# Changing a minibinder against a chemoreceptor zinc-binding protein

We start with a 64-residue minibinder, two helices and an acidic tail, lying against the helices of a chemoreceptor zinc-binding domain-containing protein from *Lampropedia hyalina*.

Target: MAGKAFFLQRMNEHIRYLNRINASLDNEGDFCGSSHTECKLGAWIYGEGSVLIEECGEEAKAIFEKLKVEHQAFHEISHKALEFSSAGDNKAAQLQNTAMHKLSNQLIQLLMKLEDATVHCEAGQ

Starting binder: VQEGGSSEDKEELVMSLLKRIFRQLVEFQEQYTPEEAQRVYQSLQQNVSQILEKFAGDDDDDDA

Predicted structure:
């Protein structure tokens, strides 16, 4: 059962990242973001997950590839939001923040879909 | 409600309930601004962390 909470933990860590970015945008924190490969989800996507997903069928692979693309885009948008905020361009920072939250919703949906699509293979264990 | 009499059965029920909560949150959050969603995300993250610590045993939310 070691993998049973895996996707829930990744979703919760993602929300924690989002909360830390929002705190920085509100000048209530000093979080500078991280690269898409430094978080635990990123480490799994580009490491063990990329290997395990190959045996989970085409549906799971398609969701995994979409997750990979959207996850990187989320981290990139989070950095842009911080950059615009530190430059004093609050309108541009707000536009990035809005796009960031939309990607965040998509990421959570993809993680839930991936969990459902991998219940039968090792990637979901 | 049927229980298997082990912590794994209760853990599975809790995990299923958390998954339902995330699903509902996603559906509601598409209707809200980032500012409106932020408070819900803060409360959700804290509550889920406490639940996972209680039932999963290995809480690595701190990126350990």
């Amino acid at each position: 059962m070691a993998g049973k909470a895996f996707f829930l933990q990744r979703m919760n860590e993602h929300i924690r990242y989002l909360n830390r970015i929002n705190a920085s945008l509100d000048n209530e924190g000093d979080f500078c973001g991280s690269s898409h490969t430094e978080c635990k989800l990123g480490a799994w996507i580009y490491g063990e997950g990329s290997v395990l997903i190959e045996e989970c069928g085409e549906e799971a692979k398609a969701i995994f590839e979409k997750l990979k693309v959207e996850h990187q885009a989320f981290h990139e948008i989070s950095h842009k939001a911080l950059e615009f905020s530190s430059a004093g361009d609050n309108k541009a920072a707000q536009l990035q923040n809005t796009a960031m939250h939309k990607l965040s919703n998509q990421l959570i949906q993809l993680l839930m879909k991936l969990e459902d699509a991998t219940v039968h293979c090792e990637a979901g264990q | 409600v049927q229980e298997g009499g082990s912590s794994e059965d209760k853990e599975e029920l809790v995990m299923s309930l958390l998954k339902r909560i995330f699903r509902q949150l996603v559906e509601f959050q598409e209707q809200y601004t980032p500012e409106e969603a932020q408070r819900v995300y803060q409360s959700l993250q804290q509550n889920v962390s406490q639940i996972l610590e209680k039932f999963a045993g290995d809480d690595d939310d701190d990126d350990a």

Every structure and outcome here is computed, and none is measured.

On the binder's first helix, Met15, Leu18 and Phe22 gather around target Leu8, while Val26 meets target Ile108 and Met112. On its second, Tyr41 rests against target Ile15, Leu18 and His101. Its tail reaches target Arg16 and Lys40. We compare each mutant with the incumbent, the best design so far.

## Q42R/D61S

With Q42R/D61S, engagement with the target likely remains steady. On the binder's second helix, Gln42 leans on target Asn19, which arginine only grazes. In the tail, Ser61 gives up aspartate's backbone hydrogen bond to target Arg16. Neither loss appears costly, and we keep the starting design.

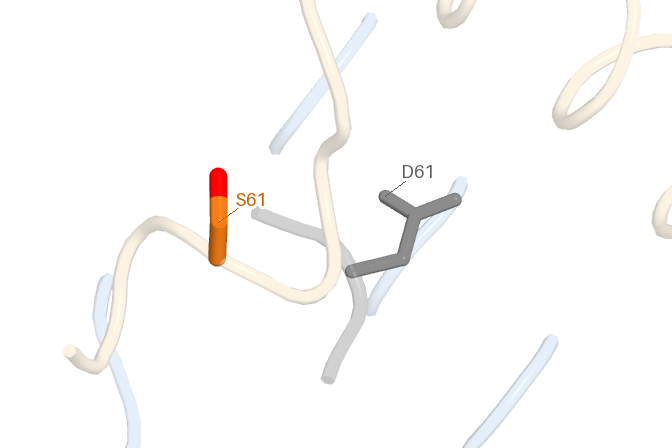
D61S, with the old binder laid onto the new pose and no target residue close enough to draw; throughout the close-ups, old side chains are gray, new ones orange and target residues blue. Here and below, any dashes link polar atoms that lie close in one sampled model; the description keeps to bonds found in a majority of the models.

## E12I

After E12I, we expect affinity on a par with the incumbent. Glu12, on the binder's first helix, touches target Lys4, while isoleucine finds no lasting partner. That contact seems dispensable, and the incumbent stays.

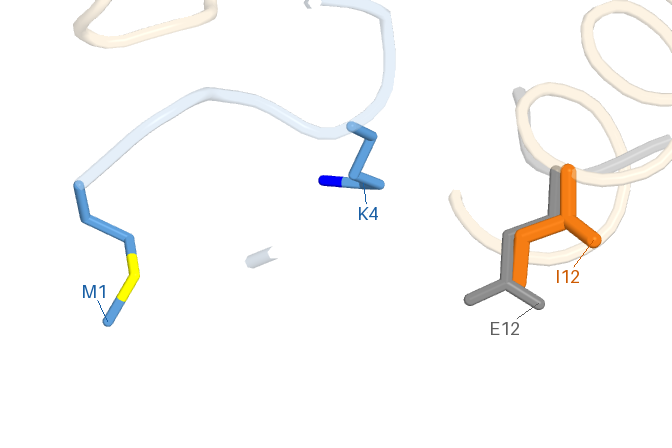
E12I, with target Met1 and Lys4.

## D60K

D60K is likely a wash. The binder's Asp60 forms a salt bridge and a backbone hydrogen bond with target Lys40, and reversing the charge removes both. Perhaps an exposed pairing on a flexible tail is worth little. We leave this change behind.

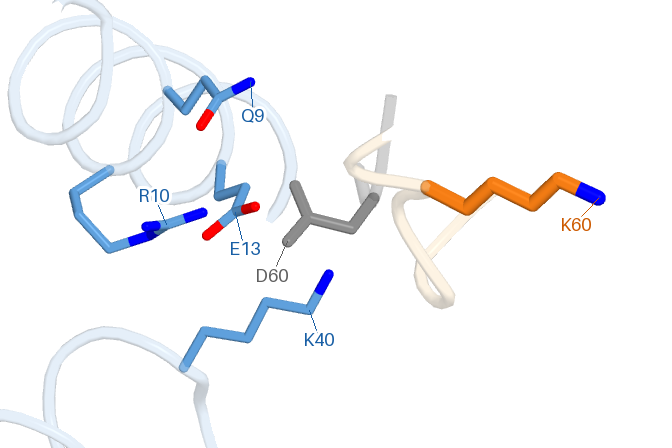
D60K, with target Gln9, Arg10, Glu13 and Lys40.

## V1N/D61T

The V1N/D61T binder is predicted to be comparable to the incumbent. Binder position 1 has no stable target contact either way. Thr61 merely brushes target Arg16, where aspartate made a backbone hydrogen bond. Again the tail seems tolerant, and the incumbent stands.

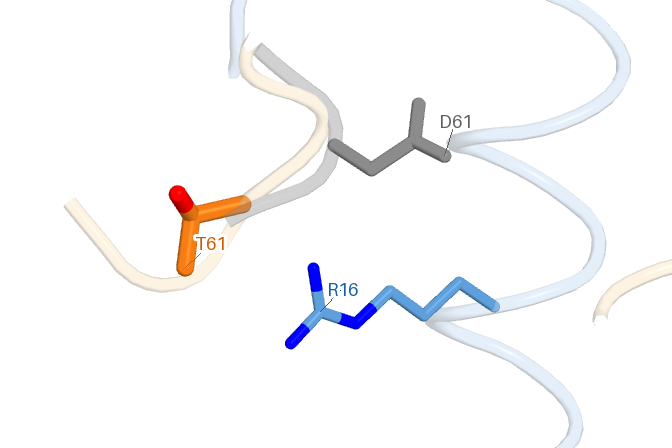
D61T near target Arg16, with the old binder laid onto the new pose.

## K19R/P34I

With K19R/P34I, engagement likely intensifies. On the binder's first helix, Lys19 only skims the target. Arg19 lies against target Leu8, forms a salt bridge with Glu115 and hydrogen-bonds to the backbone of Lys4, as its broad guanidinium group allows. On the second helix, Ile34 keeps proline's contact with target Thr98 and adds His101. Either change could be responsible, and both go into the new incumbent.

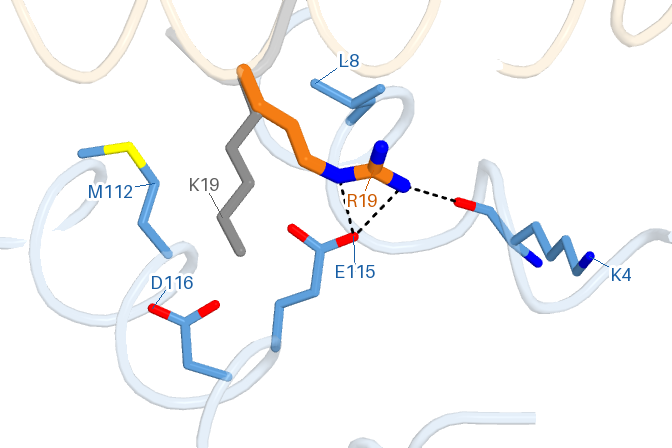
K19R, with target Lys4, Leu8, Met112, Glu115 and Asp116.

## D63S

After D63S, predicted affinity is level with the incumbent's. The binder's tail trades Asp63's salt bridge with target Arg20 for a serine hydrogen bond to target Arg16, which loses its pairing with binder Asp62. This looks like an even exchange, and we keep Asp63.

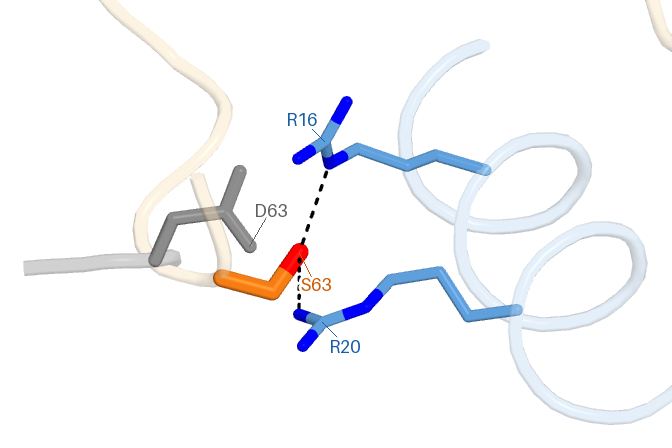
D63S, with target Arg16 and Arg20.

## Q45D

Q45D is likely a setback. Gln45, on the binder's second helix, lies across target Ile15 and Arg16. Aspartate gains a salt bridge with Arg16 but lets go of Ile15, as does binder Phe22. A short, charged side chain probably sits poorly beside this hydrophobic patch, so Gln45 stays.

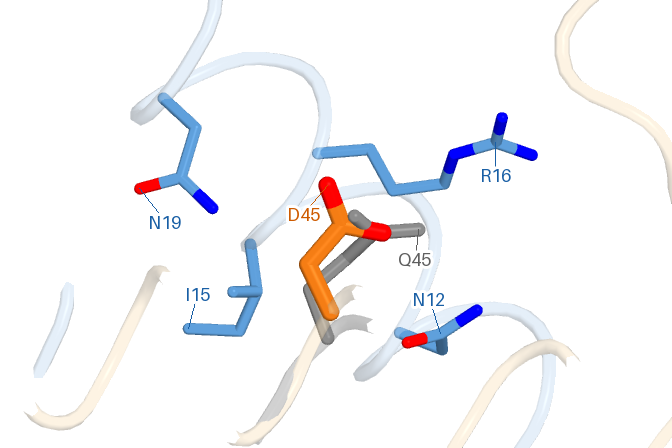
Q45D, with target Asn12, Ile15, Arg16 and Asn19.

## Q38K

The Q38K binder is predicted to be a stronger hit than the incumbent. Gln38, on its second helix, hydrogen-bonds to target Asn22. Lysine still rests against Asn22 and forms a salt bridge with target Asp26. Complementing that negative charge plausibly explains the gain, and we carry Lys38 forward.

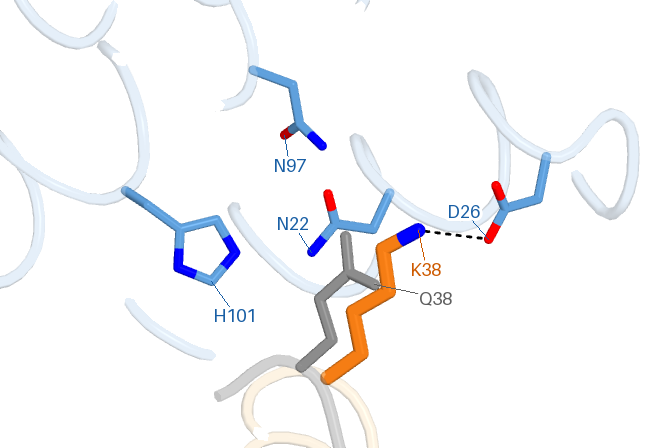
Q38K, with target Asn22, Asp26, Asn97 and His101.

## Q42R

With Q42R alone, engagement likely holds steady. At binder position 42, glutamine and arginine both just graze target Asn19. The added charge finds no partner, so the incumbent remains.

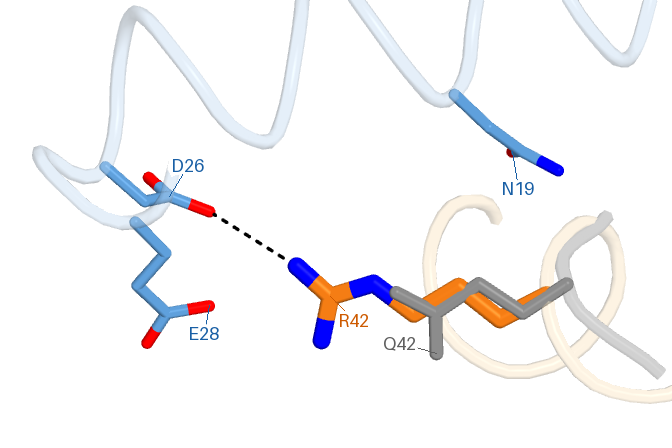
Q42R, with target Asn19, Asp26 and Glu28.

## A56F

After A56F, we expect a gain in affinity over the incumbent. Ala56, at the far end of the binder's second helix, hardly reaches target Ala5 and Gln9. Phenylalanine settles against target Lys4 and Ala5, and binder Glu11 gains a salt bridge with Lys4. The ring probably covers surface that a methyl group leaves exposed. Phe56 joins the incumbent.

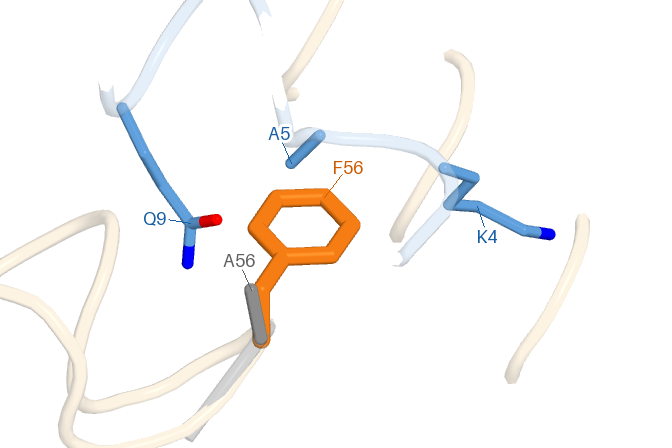
A56F, with target Lys4, Ala5 and Gln9.

## D63S on the Lys38 and Phe56 background

This time, D63S is likely an improvement. The binder's Asp63 now only brushes target Lys40, and serine has no lasting contact, so the local contacts do not explain the gain. Elsewhere, binder Arg23, Leu25 and Gln29 pick up contacts with target Met112, Ile108 and His101, respectively. We keep Ser63, remembering that the same change made little difference earlier.

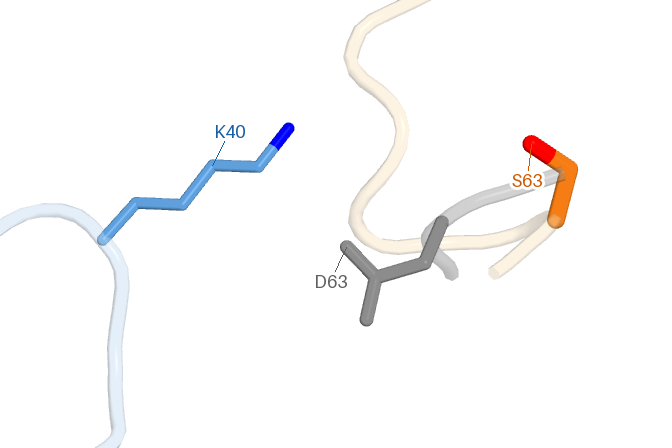
D63S, with target Lys40.

## V26I/Q45A

The V26I/Q45A binder is predicted to match the incumbent. On its first helix, Ile26 reproduces valine's contacts with target Asn105, Ile108 and Gln109. Ala45 retains only a light touch on target Ile15 and Arg16. Unless Ile26 is compensating, this suggests that aspartate's trouble at position 45 came from its own chemistry more than from losing glutamine. We adopt neither change.

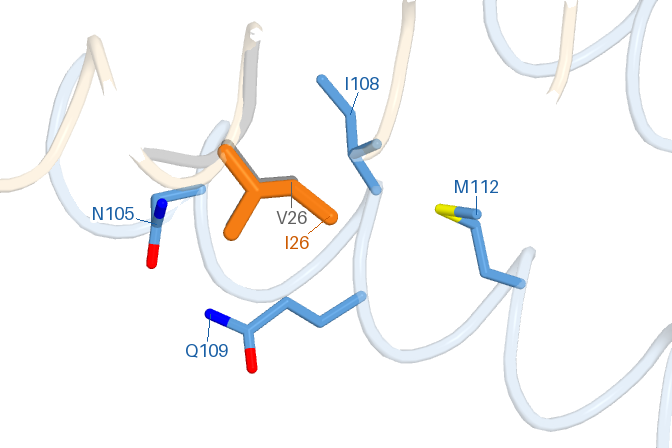
V26I, with target Asn105, Ile108, Gln109 and Met112.

## M15K

With M15K, engagement likely fades. Met15, on the binder's first helix, nestles against target Lys4, Ala5 and Leu8. Lysine hydrogen-bonds to the Lys4 backbone but loses Ala5, and binder Arg19 shifts toward target Met112 and Asp116. This largely nonpolar spot seems to prefer an uncharged side chain, so Met15 stays.

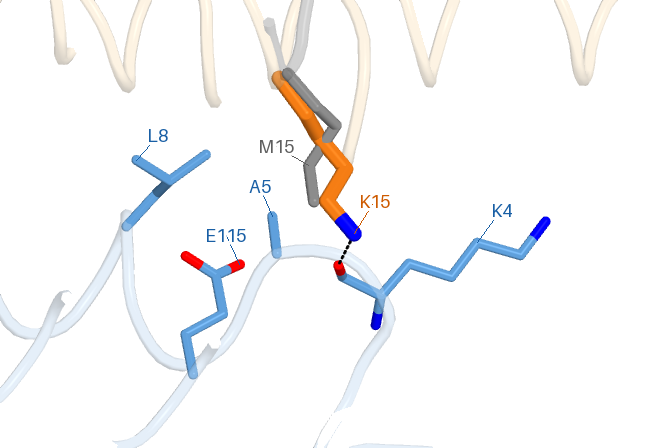
M15K, with target Lys4, Ala5, Leu8 and Glu115.

## Y41D

After Y41D, we expect a loss in affinity relative to the incumbent. The binder's Tyr41 spans target Ile15, Leu18 and His101, and hydrogen-bonds to that histidine. Aspartate keeps only the backbone hydrogen bond with target Asn19. Replacing the ring with a small charged group probably leaves hydrophobic surface uncovered. We keep Tyr41.

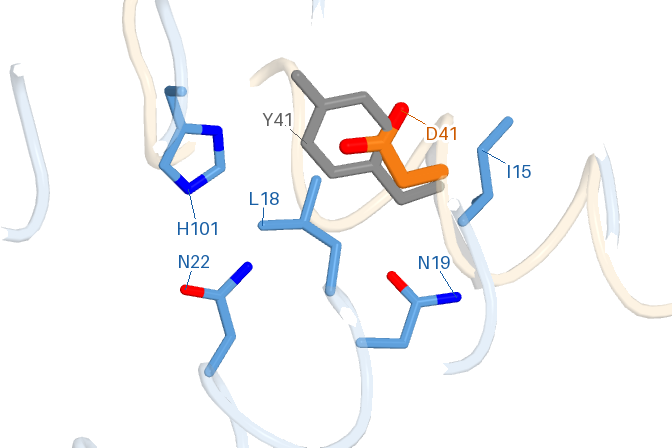
Y41D, with target Ile15, Leu18, Asn19, Asn22 and His101.

## M15K/V26I

M15K/V26I is likely a step backward. The binder's Lys15 forms a salt bridge with target Glu115, but again loses methionine's contact with Ala5. Ile26 stays against target Asn105, Ile108 and Gln109, without valine's backbone hydrogen bond. Given its result alone, lysine is the likelier cause, and the incumbent holds.

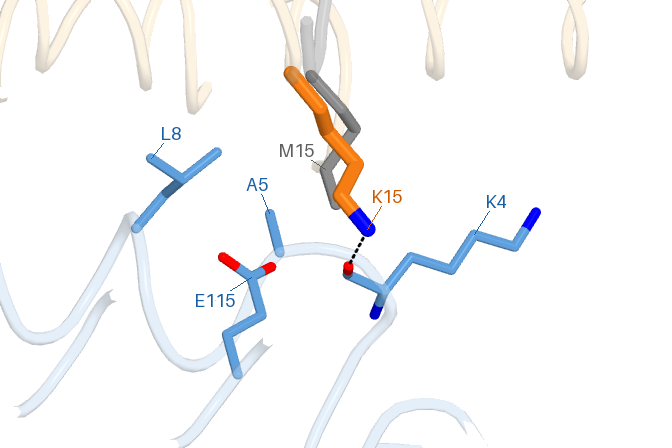
M15K in the M15K/V26I mutant, with target Lys4, Ala5, Leu8 and Glu115.

## M15K/D60P

The M15K/D60P binder is predicted to be a weaker hit than the incumbent. In its tail, Pro60 skims target Lys40 just as aspartate does. Lys15 again pairs with target Glu115 and leaves Ala5. The salt bridge apparently cannot make up for methionine's nonpolar fit, and we take neither change.

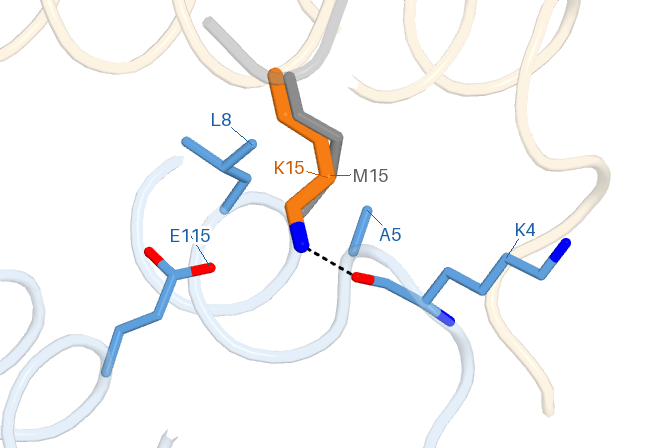
M15K in the M15K/D60P mutant, with target Lys4, Ala5, Leu8 and Glu115.

## What this target wants from a binder

The best design carries K19R/P34I/Q38K/A56F/D63S. It is predicted to bind far better than the starting design, with a confidently modelled interface.

Final binder: VQEGGSSEDKEELVMSLLRRIFRQLVEFQEQYTIEEAKRVYQSLQQNVSQILEKFFGDDDDDSA

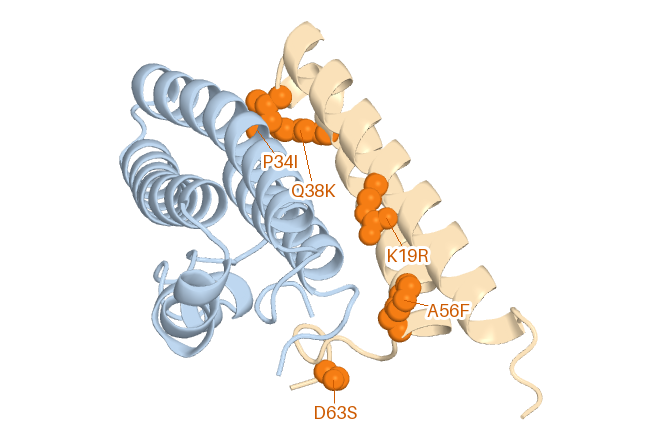
The whole final complex, with the target pale blue, the binder pale orange and side chains that differ from the start as orange spheres.

The predictions favor nonpolar coverage of the target's helices. That means methionine at binder position 15 against target Ala5 and Leu8, tyrosine at 41 across target Ile15, Leu18 and His101, and an aromatic ring at 56 over target Lys4 and Ala5. Binder Leu18, Phe22 and Leu25 fill out this face, though their contribution is untested, and position 26 appears to accept valine or isoleucine.

Around that core, the predictions favor positive charges that reach the target's acids: Lys38 for target Asp26, and possibly Arg19 for target Glu115, although Arg19 shares its credit with Ile34. Binder positions 12 and 42 and the tail's salt bridges seem to matter little, and the predicted benefit of Ser63 depends on its background.

What the predictions disfavor is charge on the hydrophobic face: lysine at binder position 15, or aspartate at 41 or 45. At 15 and 45, even a new salt bridge does not rescue the predicted binding.